Client: The target is a Ribosomal protein/NADH dehydrogenase domain-containing protein from Saccharomycetales.

Target sequence: MSQMFPKLPTGRFTRQFARLNNIANFPNSAVRVPATVNRLELVLKQNVQQGHMGLHQFKKWNLPTIQFHNPELCIVVKRVKVESKDEALKVPASLVINYTDGTSKTFDCKNKRSEDIMTQFIDLTGAEKVPDSEIPVWGRK

Starting nanobody: QVQLQESGGGLVQAGGSLRLSCAVSGISISNINMYWYRQAPGKQRELVAIIDSDGGTMYADSAKGRFTISRDNTKNTVYLQMDNLKPEDTAVYYCNAIINYRSYWGQGTQVTVSS

Structure prediction before any mutation:
């Protein structure tokens, strides 16, 4: 059992380990958020047009790793349905950090890359990297 | 309204076994990942086991070889079989589900292992 990963003749073992390891350690996303952060909110459209792609990618790839290392962090994703192009152009792509003192900060994610959004998330929250020794790795020694 | 309810905790002597259950209501668990965490007094909550929607499992190093996570989708319930228990396993055990990026927790069930 302990040697299954190096001899993976099927894609199931490789995909399973890759999927689970991406939950724990997507690049730059294994961070611990300070207790001063009360809630994280994302506001975005259901589709990626008009500059929403970066925030959608952040939600899909970065956010699960953040949540894995911060299991008590409250995360809310608000998807806005739009019925016209004019409405779509006005909908923000926002990352909102709510702090325990009742204040908040909002970052405009329109036309930002997910990597830039992750950097801004760290800056706004004061999150610190999880040491590599504390990040679980499945299927590798 | 999604609710998770743990049960099956109790007092057991070292070397003994317990089976925890997490009954889920308000949503089907068949397409979601389910987690067991534990929290000892004065310590941070720590991951114990994961079971994905396809039945794949992963364990923390402290649980490997002694604990088994399983699911019964027809009963909408997740289990944690704990064997060869040690005093270090004393903690409140929580089940957890993440649905549309929102995290749901049960109230926890106390496991106490005496030496």
């Amino acid at each position: 059992m302990s040697q299954m990963f190096p001899k993976l003749p099927t894609g199931r073992f490789t995909r399973q380990f890759a999927r689970l390891n991406n939950i724990a350690n997507f690049p730059n996303s294994a961070v611990r958020v300070p207790a001063t952060v009360n809630r994280l909110e994302l506001v975005l459209k259901q589709n990626v047009q008009q500059g929403h792609m970066g925030l959608h990618q952040f939600k899909k790839w970065n956010l699960p790793t953040i949540q894995f290392h911060n299991p008590e962090l409250c995360i809310v994703v608000k998807r806005v349905k739009v019925e016209s192009k004019d409405e779509a152009l006005k909908v923000p792509a926002s990352l909102v950090i709510n702090y325990t003192d009742g204040t908040s900060k909002t970052f405009d994610c329109k036309n930002k890359r997910s990597e830039d959004i992750m950097t801004q998330f760290i800056d706004l929250t004061g999150a610190e990297k999880v040491p590599d020794s504390e990040i679980p790795v499945w299927g590798r020694k | 309204q999604v609710q998770l309810q743990e049960s099956g905790g109790g007092l057991v002597q070292a070397g003994g076994s317990l089976r925890l259950s997490c009954a889920v209501s308000g949503i089907s668990i068949s397409n979601i990942n389910m987690y067991w965490y534990r929290q000892a007094p004065g310590k941070q909550r720590e991951l114990v086991a994961i079971i994905d929607s396809d039945g794949g499992t992963m364990y923390a190093d402290s649980a490997k070889g002694r604990f088994t996570i399983s699911r019964d989708n027809t009963k909408n319930t997740v289990y944690l079989q704990m064997d060869n228990l040690k005093p270090e396993d004393t903690a409140v055990y929580y089940c957890n589900a993440i649905i549309n990026y929102r995290s749901y927790w049960g109230q926890g069930t106390q496991v106490t292992v005496s030496s």

Consultant: All the structures and binding outcomes we discuss come from a model, and none is measured.

Client: Numbering sequentially along each chain, what does p.Ser103Gly do in the binder's CDR3?

Consultant: It is predicted to bind worse. Glycine removes the hydroxyl and loosens the backbone, but neither version has a reliable placement on the target, so contacts cannot explain the result. The starting design remains the template, meaning the best design so far.

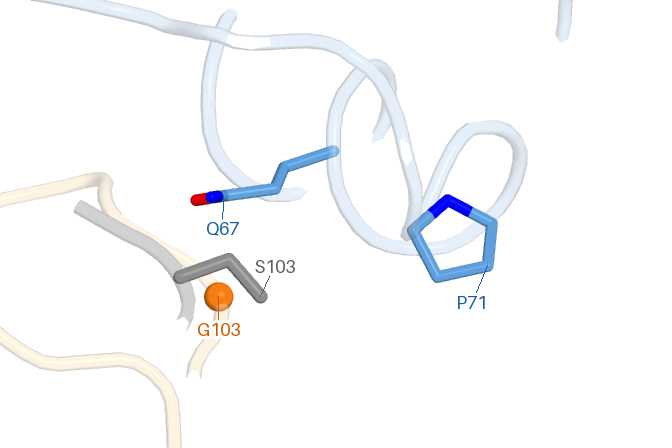
The site of p.Ser103Gly, with the old side chain in gray, the new residue in orange and target Gln67 and Pro71 in blue. In every panel, a dashed line is a polar contact in that particular model; the text counts only contacts that most of the models share.

Client: What about p.Ile98Thr, in the same loop?

Consultant: This mutant is inferior by the score and is dropped. A hydrophobic side chain becomes smaller and more polar, though with both poses uncertain I cannot point to a lost interaction.

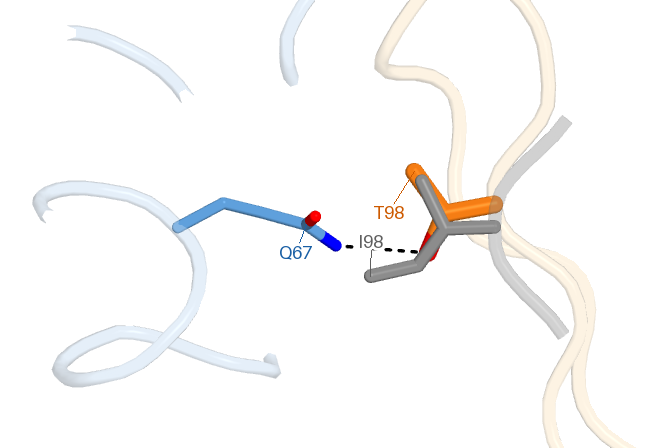
Replacement p.Ile98Thr beside target Gln67.

Client: And p.Ile32Tyr, in CDR1?

Consultant: It is predicted to be damaging, so the template stands. An aromatic ring replaces a branched side chain, and the binder's placement stays too uncertain to suggest a cause.

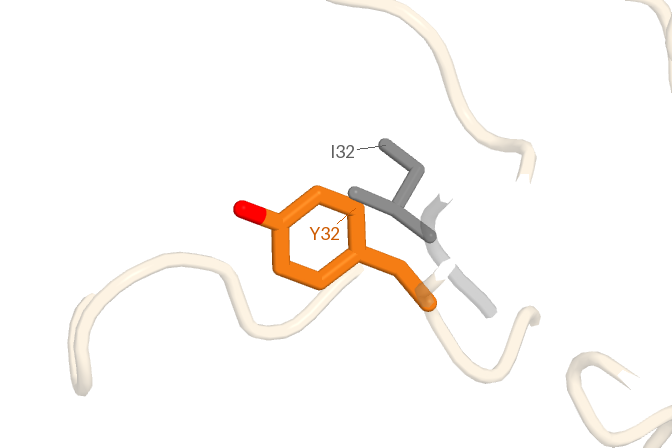
Replacement p.Ile32Tyr, with no target residue near enough to draw.

Client: How does p.Asn100Glu fare in CDR3?

Consultant: It is predicted to bind better and becomes the template. The binder now has a credible pose, in which its Glu100 forms a salt bridge with target Arg79. The longer, negatively charged side chain may help locate the loop.

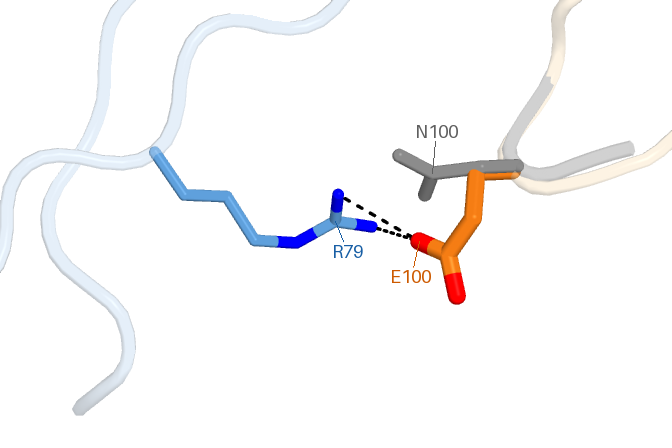
Replacement p.Asn100Glu with target Arg79.

Client: What follows from p.Glu100Trp at that position?

Consultant: A large predicted loss. The salt bridge to target Arg79 disappears, and the pose becomes unreliable again. Losing the charge, adding a bulky ring or both could be responsible. The template keeps Glu100.

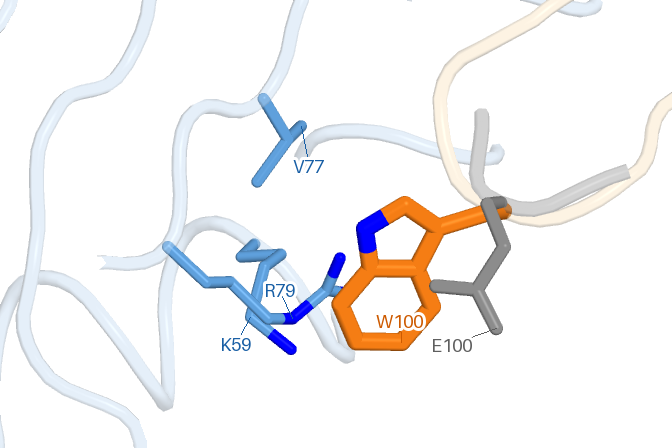
Replacement p.Glu100Trp laid onto the earlier design's pose, with target Lys59, Val77 and Arg79.

Client: Turning to CDR2, what does p.Asp54Asn do?

Consultant: It is predicted to be tolerated, with little change. Binder Asp54 only grazes target Gln16, and the neutral asparagine finds no lasting partner, while binder Met58 picks up packing against Gln16. The charge seems to matter little here. The template is unchanged.

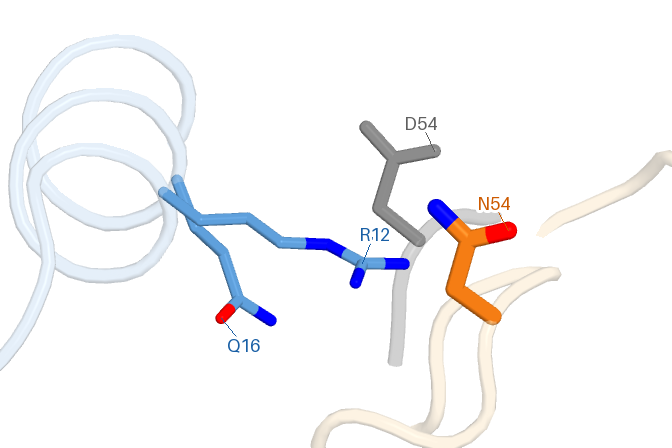
Replacement p.Asp54Asn near target Arg12 and Gln16.

Client: And p.Thr57Arg, further along CDR2?

Consultant: This mutant is superior by the score and is carried forward. The threonine brushes target Gln16 and Phe17, whereas the long, positively charged arginine holds no consistent contact. Elsewhere, binder framework Arg45 comes to rest against target Glu72. The benefit may be indirect, since contacts at position 57 do not explain it.

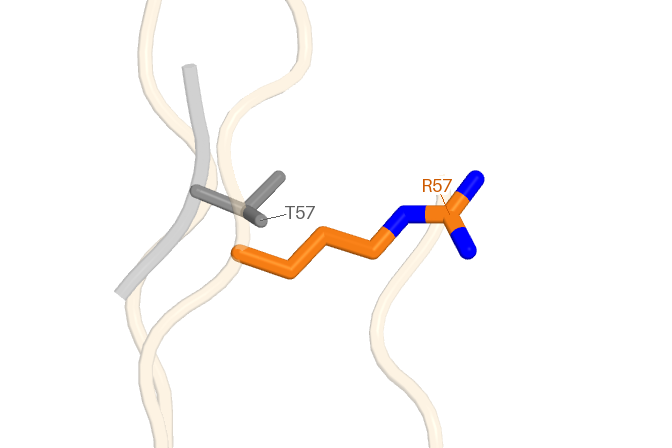
Replacement p.Thr57Arg, with no target residue close enough to show.

Client: On this template, what is the effect of p.Ser103Gly?

Consultant: It is predicted to bind far worse, so the serine stays. Serine lightly touches target Gln67 and Pro71, and glycine retains only the touch on Gln67. That difference hardly accounts for the result; added flexibility in CDR3 may be the greater cost.

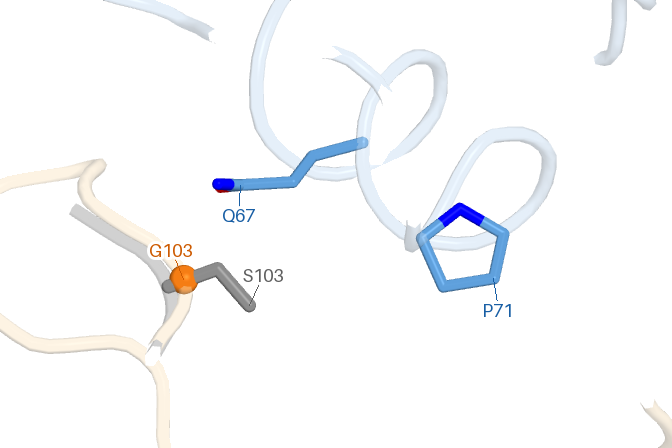
Replacement p.Ser103Gly beside target Gln67 and Pro71.

Client: What about p.Tyr101Gly, also in CDR3?

Consultant: It is predicted to be severely damaging. Binder Tyr101 lies against target Lys59, Leu63, Pro64 and Val77. It also hydrogen bonds to the backbone of target Lys59 and, through its own backbone, to target Gln67. With glycine, no dependable pose remains. The tyrosine probably acts as an anchor, offering a ring to a largely hydrophobic patch and a hydroxyl to a polar partner. The template retains it.

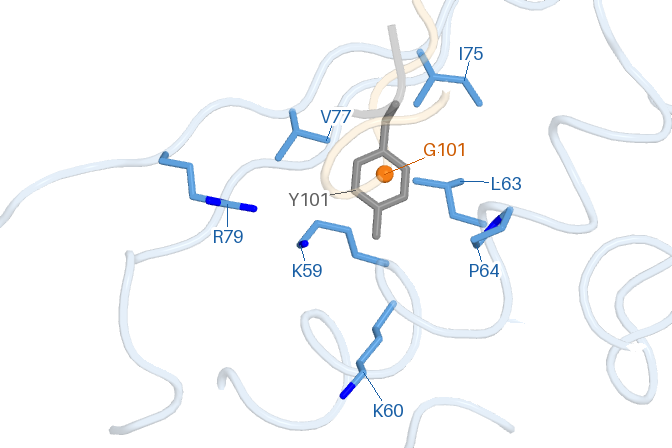
Replacement p.Tyr101Gly among target residues including Lys59, Leu63, Pro64 and Val77.

Client: How does p.Ser103Leu compare with the template?

Consultant: It is far inferior by the score and is discarded. Serine's faint contacts with target Gln67 and Pro71 give way to an uncertain placement of the whole binder. Since glycine also fares badly, bulk alone cannot explain this position, which may need a small polar side chain.

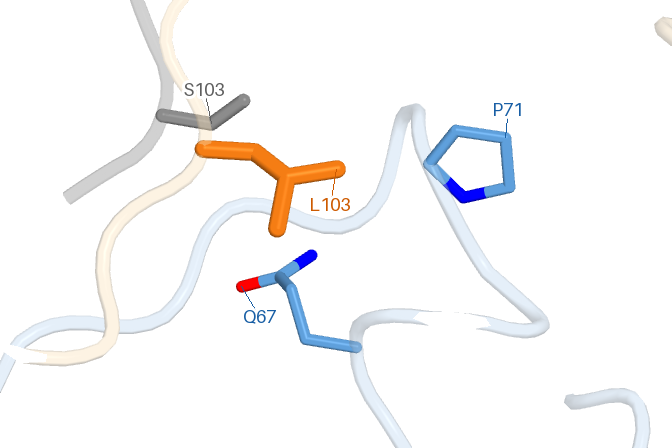
Replacement p.Ser103Leu with target Gln67 and Pro71.

Client: What does p.Glu100Trp do now that the binder carries Arg57?

Consultant: Again it is predicted to bind far worse, and Glu100 stays. In this template the glutamate only just reaches target Arg79, yet tryptophan still leaves the pose unresolved. A lost salt bridge is therefore unlikely to be the whole explanation; the ring may suit the loop poorly.

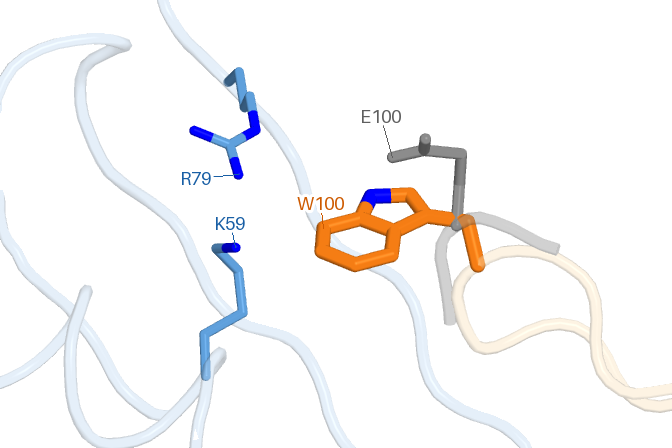
Replacement p.Glu100Trp near target Lys59 and Arg79.

Client: Back in CDR2, what comes of p.Met58Ala?

Consultant: A predicted gain, making this mutant the template. Methionine contacts target Phe17, Leu20 and Trp138, while alanine keeps only Trp138. Binder Asp52 also loses its packing against target Gln16, but binder Tyr59 gains a backbone hydrogen bond to target Trp138. The shorter side chain plausibly lets the backbone settle where that bond can form.

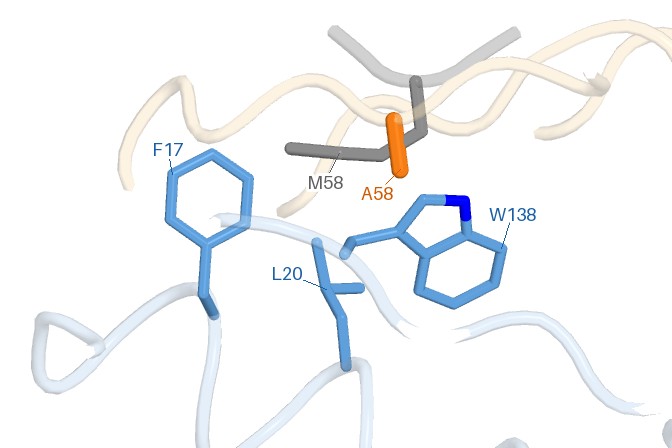
Replacement p.Met58Ala with target Phe17, Leu20 and Trp138.

Client: What about the charge reversal p.Asp54Lys?

Consultant: It is predicted to bind about as well. Binder Asp54 now has a salt bridge with target Arg19, whereas lysine simply lies against that residue. Binder Asp52 gains packing with target Leu20, and binder Arg45 loses it with target Glu72. Either these shifts balance or the bridge is worth little. The template keeps Asp54.

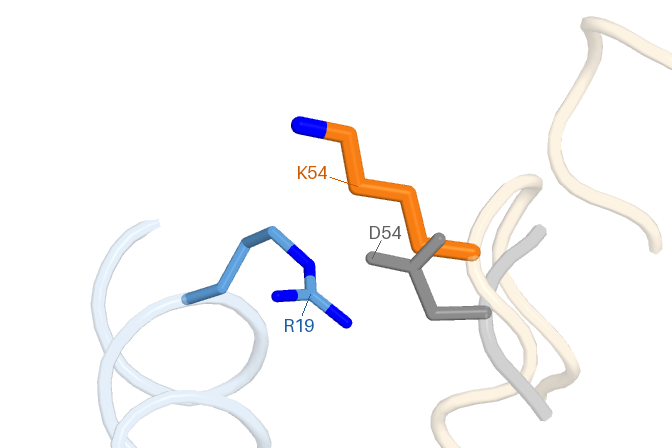
Replacement p.Asp54Lys beside target Arg19.

Client: And p.Gly56Leu, in the same loop?

Consultant: It is predicted to be advantageous and joins the template. Glycine scarcely meets target Gln16 and Leu20, but leucine nestles against both and against Phe17. Covering this partly hydrophobic helix surface apparently outweighs the packing that binder Ile50 loses with target Leu20.

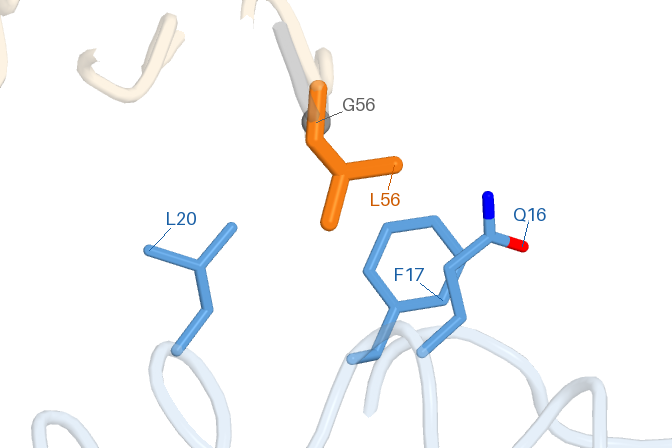
Replacement p.Gly56Leu with target Gln16, Phe17 and Leu20.

Client: How does p.Ser103Ile fare in CDR3?

Consultant: It brings a large predicted loss and is not kept. Serine skims target Gln67 and Pro71; isoleucine makes fuller contact with Gln67, but the backbone hydrogen bond between binder Tyr59 and target Trp138 is lost. The branched side chain may shift the binder, so that extra local packing costs an interaction elsewhere.

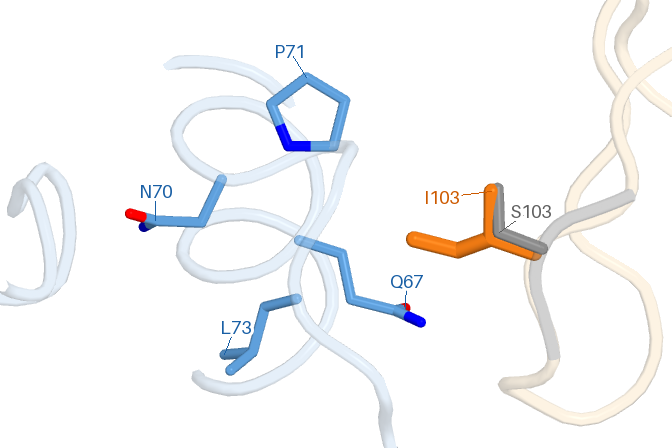
Replacement p.Ser103Ile among target Gln67, Asn70, Pro71 and Leu73.

Client: What does p.Asn33Asp do in CDR1?

Consultant: It is about level by the score, so the template stands. Asparagine has marginal contact with target Leu20 and Ile23, while aspartate forms a salt bridge with target Arg19. Binder Leu56, however, loses its packing against target Leu20, which may cancel any benefit.

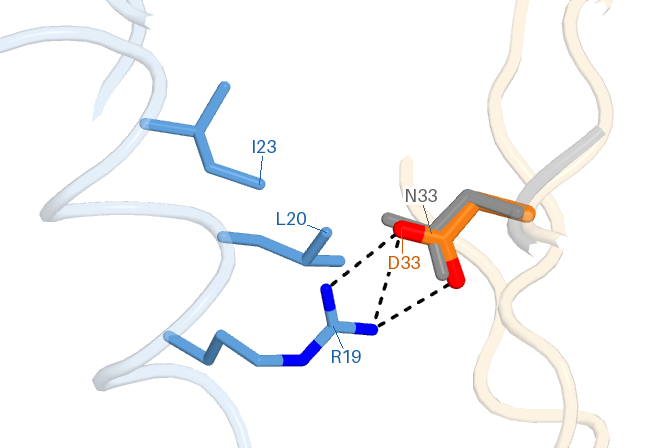
Replacement p.Asn33Asp near target Arg19, Leu20 and Ile23.

Client: And p.Leu56Phe, in CDR2?

Consultant: This mutant is predicted to bind worse, and leucine stays. Both side chains sit against target Gln16, Phe17 and Leu20, so the contacts do not explain the difference. Perhaps leucine fits the helix surface more closely than a larger, flat ring.

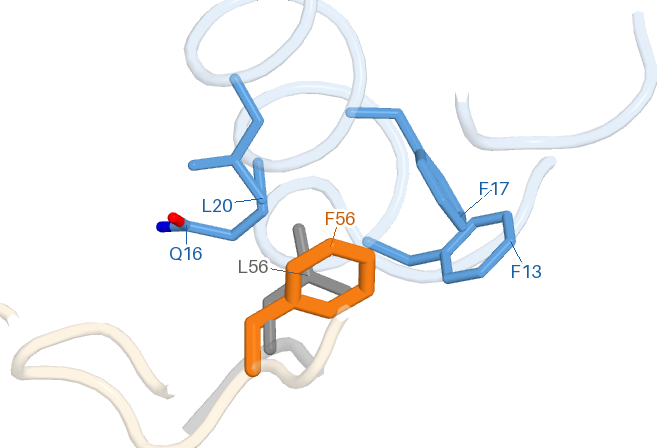
Replacement p.Leu56Phe with target Phe13, Gln16, Phe17 and Leu20.

Client: Which design is best overall?

Consultant: The one carrying p.Gly56Leu + p.Thr57Arg + p.Met58Ala + p.Asn100Glu. It is predicted to bind far better than the start, and its interface is modelled with confidence.

Its sequence is: QVQLQESGGGLVQAGGSLRLSCAVSGISISNINMYWYRQAPGKQRELVAIIDSDGLRAYADSAKGRFTISRDNTKNTVYLQMDNLKPEDTAVYYCNAIIEYRSYWGQGTQVTVSS

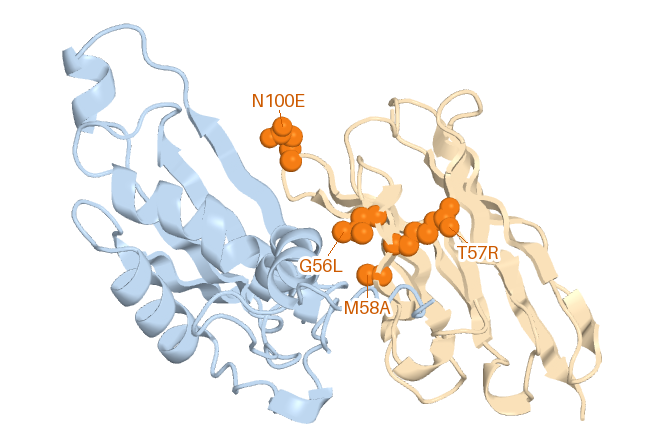
The whole final complex, with the target in pale blue, the binder in pale orange and side chains that differ from the start as orange spheres.

Client: What does this target want from a binder?

Consultant: In the binder's CDR3, the predictions favor Tyr101, whose ring and hydrogen bonds engage the target around Lys59, Leu63, Pro64, Gln67 and Val77. They prefer isoleucine to threonine at binder position 98, against target Gln67. At position 100 they prefer glutamate to asparagine or tryptophan, although its salt bridge does not persist, and at 103 they prefer the small, polar serine.

In CDR2, they favor a medium-sized hydrophobic residue, Leu56, against target Gln16, Phe17 and Leu20. The binder's small Ala58 sits against target Trp138, alongside the backbone hydrogen bond from binder Tyr59. Binder Arg57 is favored without an evident direct contact.

Other binder residues complete the modelled interface but are untested: Ile50 meets target Trp138, and in the framework Leu47 meets target Phe68 and Trp138, Tyr37 and Trp105 meet target Pro71, and Arg45 meets target Glu72.

The predictions argue most strongly against glycine at binder position 101, tryptophan at 100, and glycine, leucine or isoleucine at 103. They also disfavor phenylalanine at 56 and, in the starting design, tyrosine at 32. Salt bridges to target Arg19 bring no clear net benefit, so the predictions favor well-fitted side chains that preserve the rest of the interface over simply adding contacts.